# Designing a minibinder for ubiquitin-related modifier 1

The target is ubiquitin-related modifier 1 from Acipenser.

Target sequence: MGMTSCEETEEEPRFCEEAPGYRAKMAAPIDLHLEFGGGAELLFGGVKDHHVKLPSQSEPWNVKQLLAWIKTNLLRERPELFIQGDTVRPGILVLINDADWELMGELDYMLEDQDNVVFISTLHGG

Starting binder sequence: DEEDFTEEERRVLRVFKRFLRVIKNFPGEEKRSLIRRFLRRYSRHYPRMPREFERRIREFFEDD

This is the structural model for those sequences.
Amino acid sequence: MGMTSCEETEEEPRFCEEAPGYRAKMAAPIDLHLEFGGGAELLFGGVKDHHVKLPSQSEPWNVKQLLAWIKTNLLRERPELFIQGDTVRPGILVLINDADWELMGELDYMLEDQDNVVFISTLHGG
Amino acid sequence: DEEDFTEEERRVLRVFKRFLRVIKNFPGEEKRSLIRRFLRRYSRHYPRMPREFERRIREFFEDD
Repeated sequence: MGMTSCEETEEEPRFCEEAPGYRAKMAAPIDLHLEFGGGAELLFGGVKDHHVKLPSQSEPWNVKQLLAWIKTNLLRERPELFIQGDTVRPGILVLINDADWELMGELDYMLEDQDNVVFISTLHGG
Repeated sequence: DEEDFTEEERRVLRVFKRFLRVIKNFPGEEKRSLIRRFLRRYSRHYPRMPREFERRIREFFEDD
């Protein structure tokens, strides 16, 4: 009764991504909805809503890494009006799933698939 | 009253005040939409806060 194991090997070993071996241990890709408002969208070509996919990487994604990714991949101009150091410029409101990021861990919040992140500037560009 | 709130509730109130300050000059419908999203998110987690939020929202709109 305990010799049923042979048949279960039949086809599953063909998935080599993160399967057996674990030689390349990477976090899964994450889909996010990014919103920019209050004039911040002007730094992104006037586009308020961005549906993006963060690629797999060796570490789980947090907001600090998201900001670096945004700077490299989405920010079109005037990075000093959005990012200061490794965080957002003072005065920018950050909401994670409609909660102020101060209550979610700020830069250390670990992003989850389908998260909604909003950046609202006080530049009155709206 | 603030002196009756837990430390976490006081933090939520602080972030709410900042939120209102940030959106003060937004177009009226956008302001209302953002306030509704904030209230929906926080009312579920902080049931003692609605009266204080309502009072500050009233004051916020009376100055327009």

Every structure here, and every verdict on whether a change helps, harms or preserves binding, is computed rather than measured.

## 1. Arg14Tyr/Arg37Lys

Should Arg14Tyr/Arg37Lys, in the binder's first and second helices, raise or lower predicted binding?

Result: Lower it, most likely. Neither design docks convincingly, so contacts cannot explain the difference. The starting binder remains the reference, our best design so far.

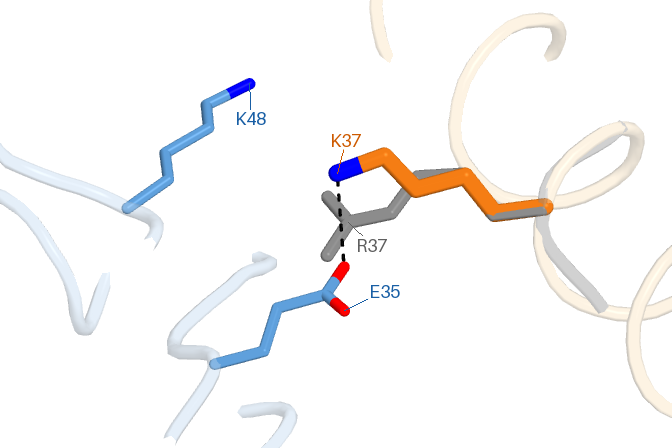
Arg37Lys (old side chain gray, new orange) near target Glu35 and Lys48 (blue), with the old binder laid onto the new pose. The close-ups each come from a single predicted structure, whose polar contacts are dashed; only those that persist from model to model count as bonds in the text.

## 2. Val15Ile

Does the Val15Ile variant, changed in the first helix, hold the target as well as the reference?

Result: Yes, and far better, by prediction. A well-defined complex appears, with Ile15 resting against target Asp100, Glu102 and Leu103. Its extra carbon plausibly extends the nonpolar contact enough to seat the helix. This becomes the reference.

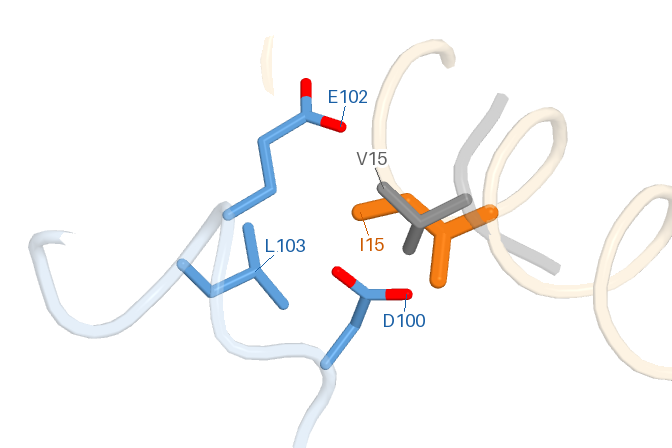
Val15Ile beside target Asp100, Glu102 and Leu103.

## 3. Ile15Pro

How would Ile15Pro alter engagement with the target?

Result: It greatly weakens predicted engagement. Ile15 lay against target Asp100, Glu102 and Leu103, but the proline variant has no reliable pose. Proline lacks a backbone amide hydrogen and probably distorts the helix.

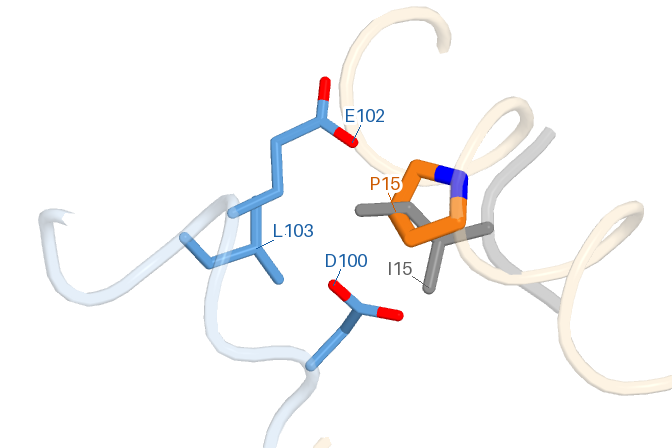
Ile15Pro with target Asp100, Glu102 and Leu103.

## 4. Phe26Leu

Would Phe26Leu, in the loop after the first helix, be expected to raise or lower binding?

Result: Raise it, most likely. Phe26 touched target Gly38 and Ile120, whereas Leu26 keeps only Ile120. A smaller, flexible hydrophobic group may fit better than a rigid ring. Leu26 joins the reference.

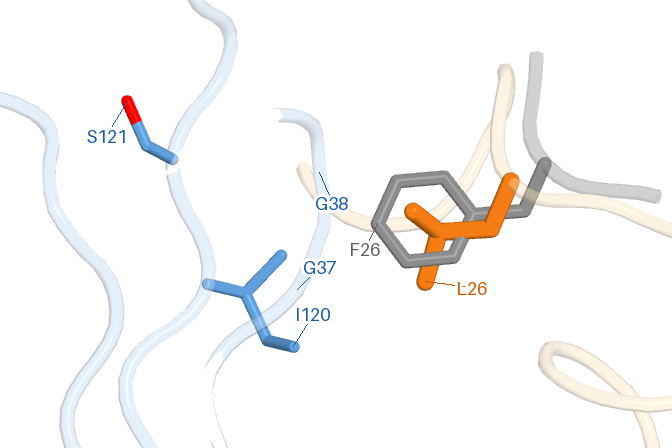
Phe26Leu near target Gly37, Gly38 and Ile120.

## 5. Arg18Lys

Does the Arg18Lys variant, changed in the first helix, still hold on as well?

Result: Yes, about as well in the model. Both side chains form a salt bridge with target Asp100, suggesting that either positive group serves. The reference keeps Arg18.

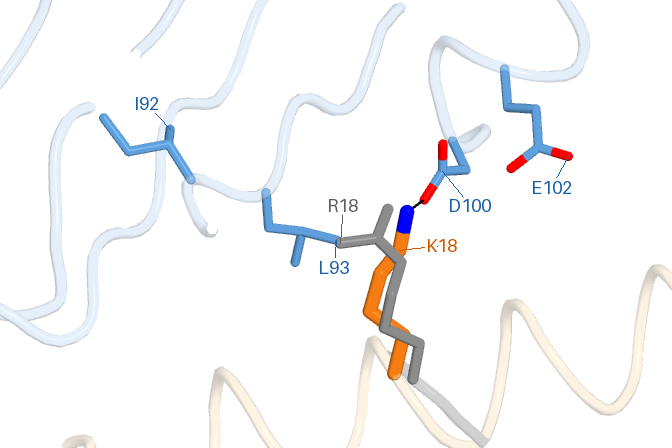
Arg18Lys near target Asp100 and Glu102.

## 6. Arg37Lys

What does Arg37Lys alone do to engagement?

Result: It sharply weakens predicted engagement. Arg37 forms salt bridges with target Glu35 and Asp98 and a hydrogen bond with Asn116. Lysine merely leans on Asp98, and a new bridge from binder Arg18 to target Glu102 does not compensate. Arginine's broad guanidinium group can apparently reach several partners that a single amine cannot.

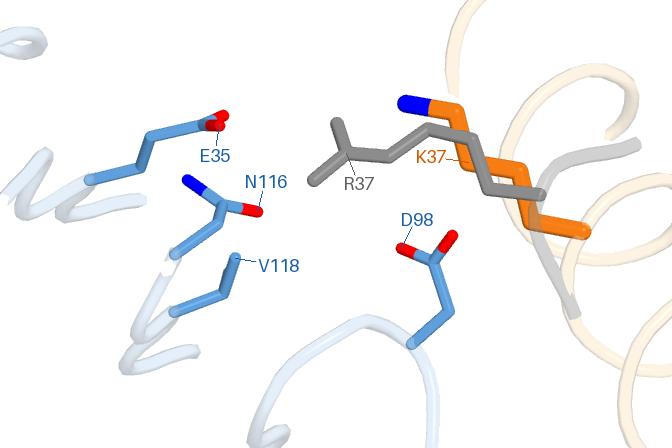
Arg37Lys among target Glu35, Asp98 and Asn116.

## 7. Arg18Tyr/Leu26Pro

Is Arg18Tyr/Leu26Pro expected to raise or lower binding?

Result: Lower it, and by a lot. No dependable pose remains. Tyrosine lacks the charge that paired with target Asp100, and proline constrains the loop that met target Ile120. Either or both could be responsible.

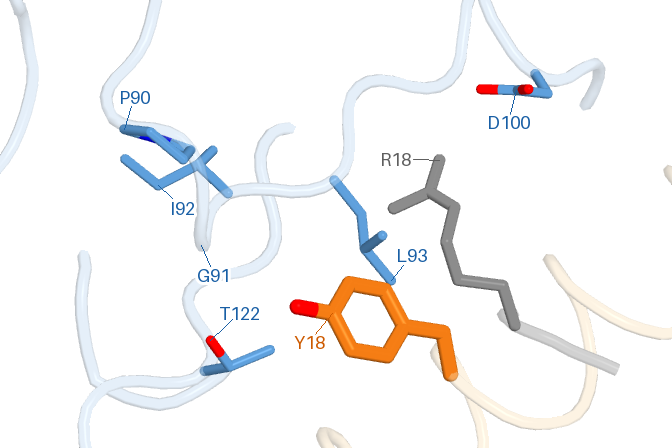
Arg18Tyr near target Leu93, Asp100 and Thr122.

## 8. Leu26Trp

Does the Leu26Trp variant keep its hold?

Result: No, its predicted hold is far poorer. Leucine sat against target Ile120, while tryptophan leaves the docking uncertain. With leucine also beating phenylalanine, space here seems limited.

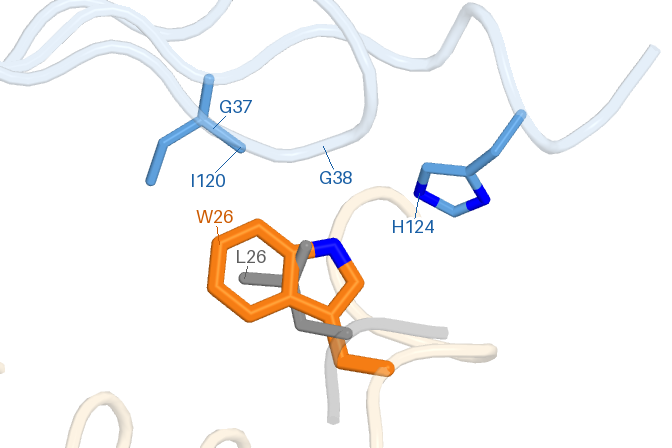
Leu26Trp near target Gly37, Gly38 and Ile120.

## 9. Leu34Lys/Tyr42Lys

How would Leu34Lys/Tyr42Lys, both in the second helix, affect engagement?

Result: It greatly weakens modelled engagement, leaving no credible pose. Leu34 grazed target Leu95 and Ile120. Tyr42 covered target Ala99 and Leu103 and hydrogen-bonded to the Asp100 backbone. Charges probably suit these nonpolar surfaces poorly, though we cannot separate the two changes.

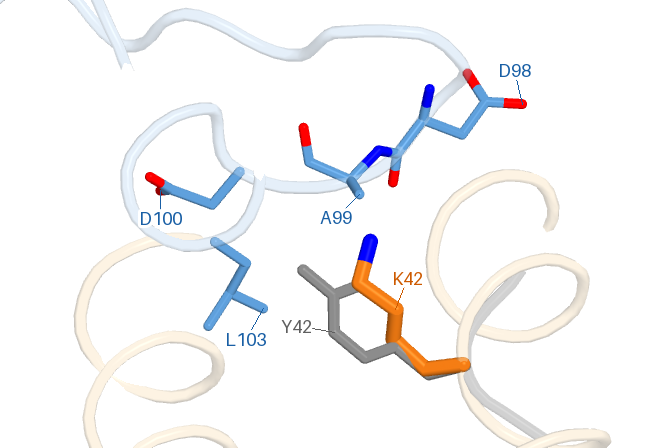
Tyr42Lys near target Ala99, Asp100 and Leu103, with the variant laid onto the earlier design's pose.

## 10. Arg11Trp

Should Arg11Trp, in the first helix, raise or lower predicted binding?

Result: Lower it, substantially. Arg11 engages target Glu102 through a salt bridge and a backbone hydrogen bond, and touches Leu103. Tryptophan contacts both and hydrogen-bonds to Glu102, but has no charge. That loss seems to outweigh new contacts from binder Arg18 and Val22 to target Glu102 and Thr122, respectively.

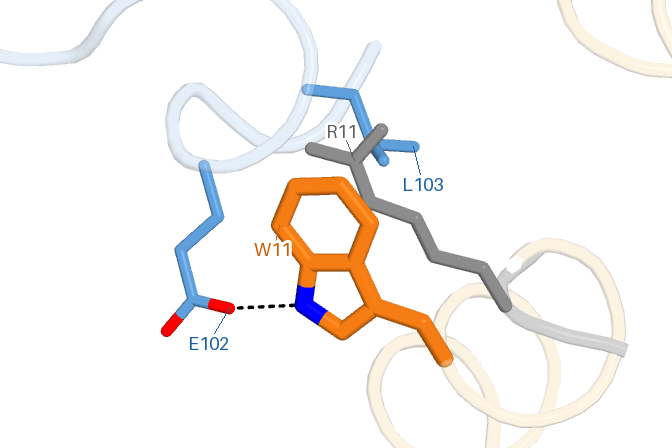
Arg11Trp beside target Glu102 and Leu103.

## 11. Glu30His

Does the Glu30His variant, changed in the second helix, hold on as well?

Result: Yes, about equally well by prediction. A salt bridge with target Lys48 gives way to a glancing contact with target Ile120, so that bridge appears dispensable. The reference keeps Glu30.

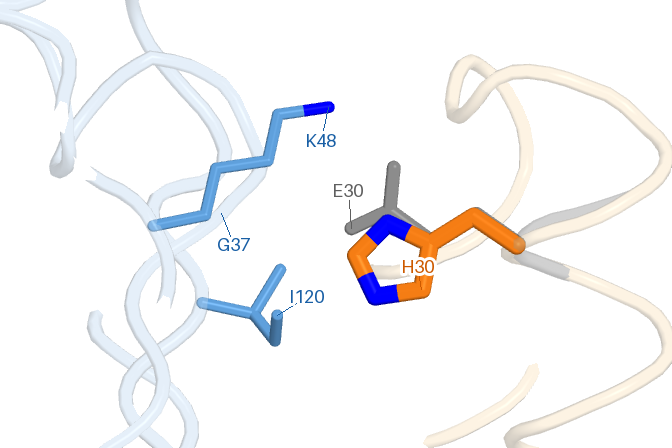
Glu30His near target Lys48 and Ile120.

## 12. Arg18Lys/Asp64Gln

How would Arg18Lys/Asp64Gln alter engagement?

Result: It strengthens predicted engagement. Lys18 preserves the bridge to target Asp100, and the binder's last residue makes no lasting contact in either form. Arg18Lys alone was neutral, which points to Asp64Gln or the combination. Shedding a negative charge might help against an acidic site, but contacts do not show why. Both changes enter the reference.

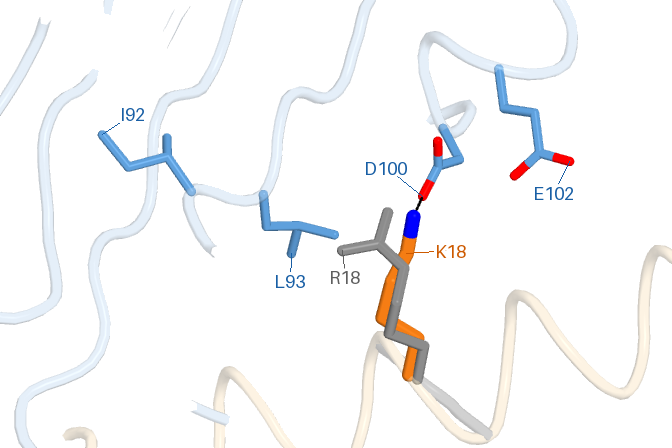
Arg18Lys, one of the two changes, near target Asp100 and Glu102.

## 13. Arg32Glu

Would Arg32Glu, in the second helix, be expected to raise or lower binding?

Result: Lower it, most likely. Neither residue steadily touches the target. Binder Lys18 gains a bridge to target Glu102 and binder Leu34 settles against target Ile120, which does not explain the decline. Reversing the charge may lessen attraction to the acidic site.

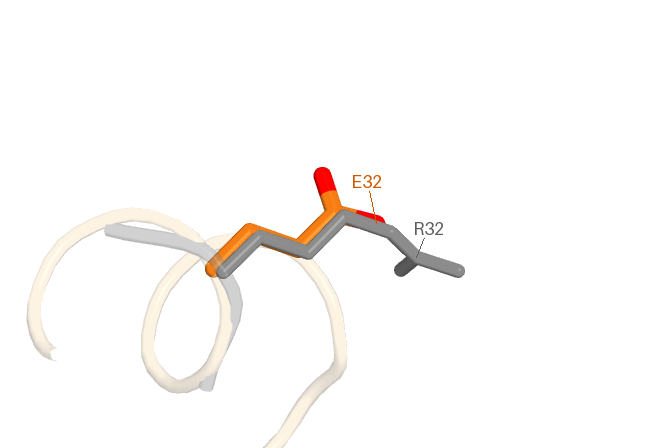
Arg32Glu, with no target residue close enough to draw.

## 14. Phe19Ala

Does the Phe19Ala variant, changed in the first helix, retain its hold?

Result: No, it is predicted to hold far less well. Phe19 only brushed target Leu93 and Leu95, and alanine actually packs against Leu93. However, binder Arg11 and Arg14 lose their bridges to target Glu102, and Arg11 leaves target Leu103, despite new contacts from binder Lys18, Leu34 and Phe38. The ring may keep the helix positioned.

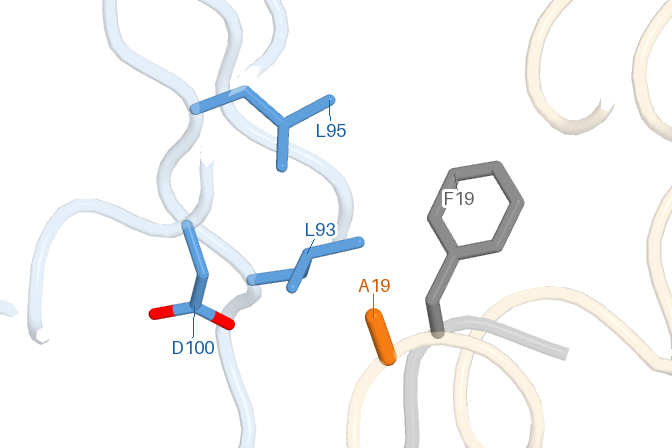
Phe19Ala near target Leu93 and Leu95.

## 15. Ser33Asp

What does Ser33Asp, in the second helix, do to engagement?

Result: It weakens predicted engagement. Neither residue has a stable target partner, and binder Leu34 even gains packing against target Ile120. Added negative charge is again a possible cause.

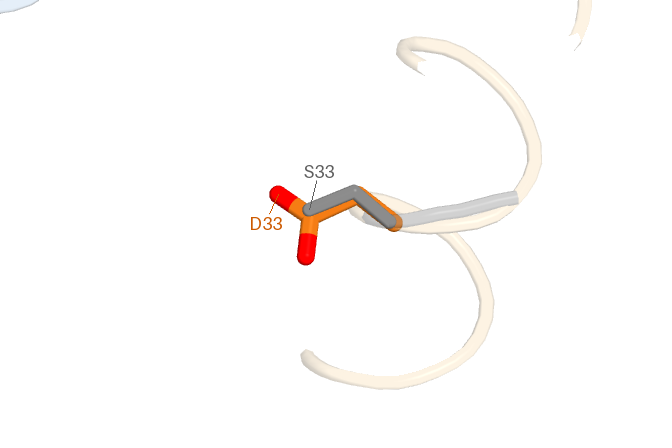
Ser33Asp, with no target residue within drawing range.

## 16. Phe53Leu

Is Phe53Leu, in the third helix, expected to raise or lower binding?

Result: Lower it, most likely. Neither side chain maintains target contact, yet binder Tyr42 loses its hydrogen bond to the target Asp100 backbone, while binder Lys18 and Leu34 gain contacts. Phe53 may support the fold that presents the interface.

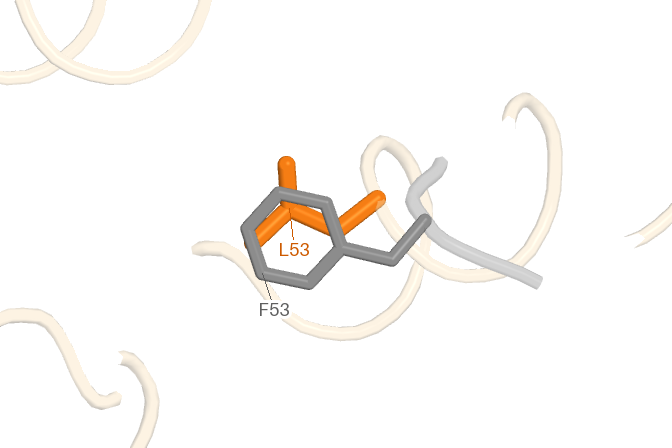
Phe53Leu, with no target residue near enough to show.

## 17. Leu26Lys

Does the Leu26Lys variant hold on as well as the reference?

Result: No, its modelled hold is much weaker, and no trustworthy pose emerges. Lysine presumably puts a charge where leucine met the nonpolar target Ile120.

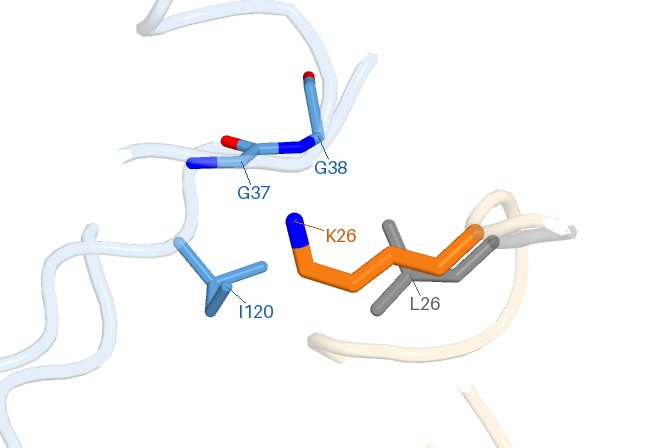
Leu26Lys near target Gly37, Gly38 and Ile120, with the variant laid onto the earlier design's pose.

## 18. Glu52Arg

How would Glu52Arg, in the third helix, affect engagement?

Result: It weakens predicted engagement. Neither residue holds a target contact. Binder Leu34 and Phe38 gain packing, but binder Tyr42 loses target Ala99 and its Asp100 hydrogen bond, and binder Arg11 loses target Leu103. The interface seems to shift, so extra positive charge is no general remedy.

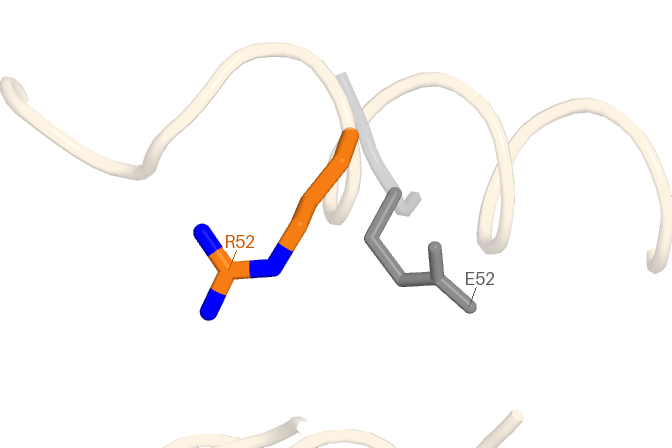
Glu52Arg, with the old binder laid onto the new pose and no target residue close enough to draw.

## What does this target want?

The best design is variant 12, carrying Val15Ile/Arg18Lys/Phe26Leu/Asp64Gln. It has a well-defined modelled interface and far better predicted binding than the start.

Final binder sequence: DEEDFTEEERRVLRIFKKFLRVIKNLPGEEKRSLIRRFLRRYSRHYPRMPREFERRIREFFEDQ

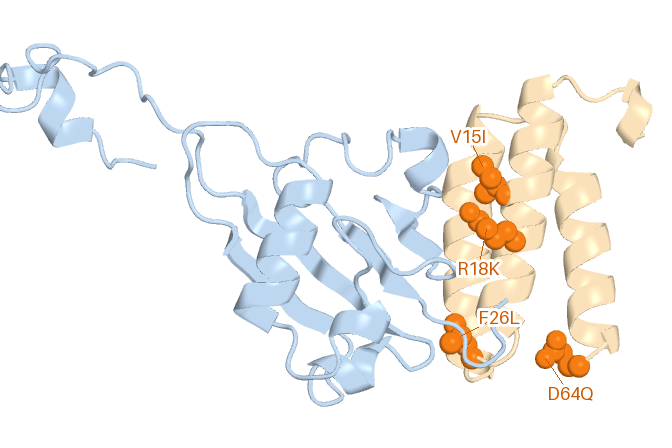
The final complex, with the target pale blue, the binder pale orange and side chains that differ from the start as orange spheres.

The predictions favor positive side chains facing the target's acidic residues: binder Arg11 and Arg14 at Glu102, lysine or arginine at binder position 18 for Asp100, and specifically binder Arg37 at Glu35 and Asp98.

They also favor well-fitted hydrophobic groups: binder Ile15 by target Leu103 and binder Leu26 on target Ile120. Binder Val22 covers target Leu93 and Ile120, while binder Arg41 and Tyr42 pack along target residues 98 to 103 and hydrogen-bond to the nearby backbone, though these three were never changed alone. Binder Phe19, Glu52 and Phe53 appear worth keeping despite little or no direct contact, whereas position 30 tolerates histidine.

In the binder, the predictions argue against proline at 15, tryptophan at 11, bulky or positively charged residues at 26, lysine at 37, and new acidic residues at 32 or 33.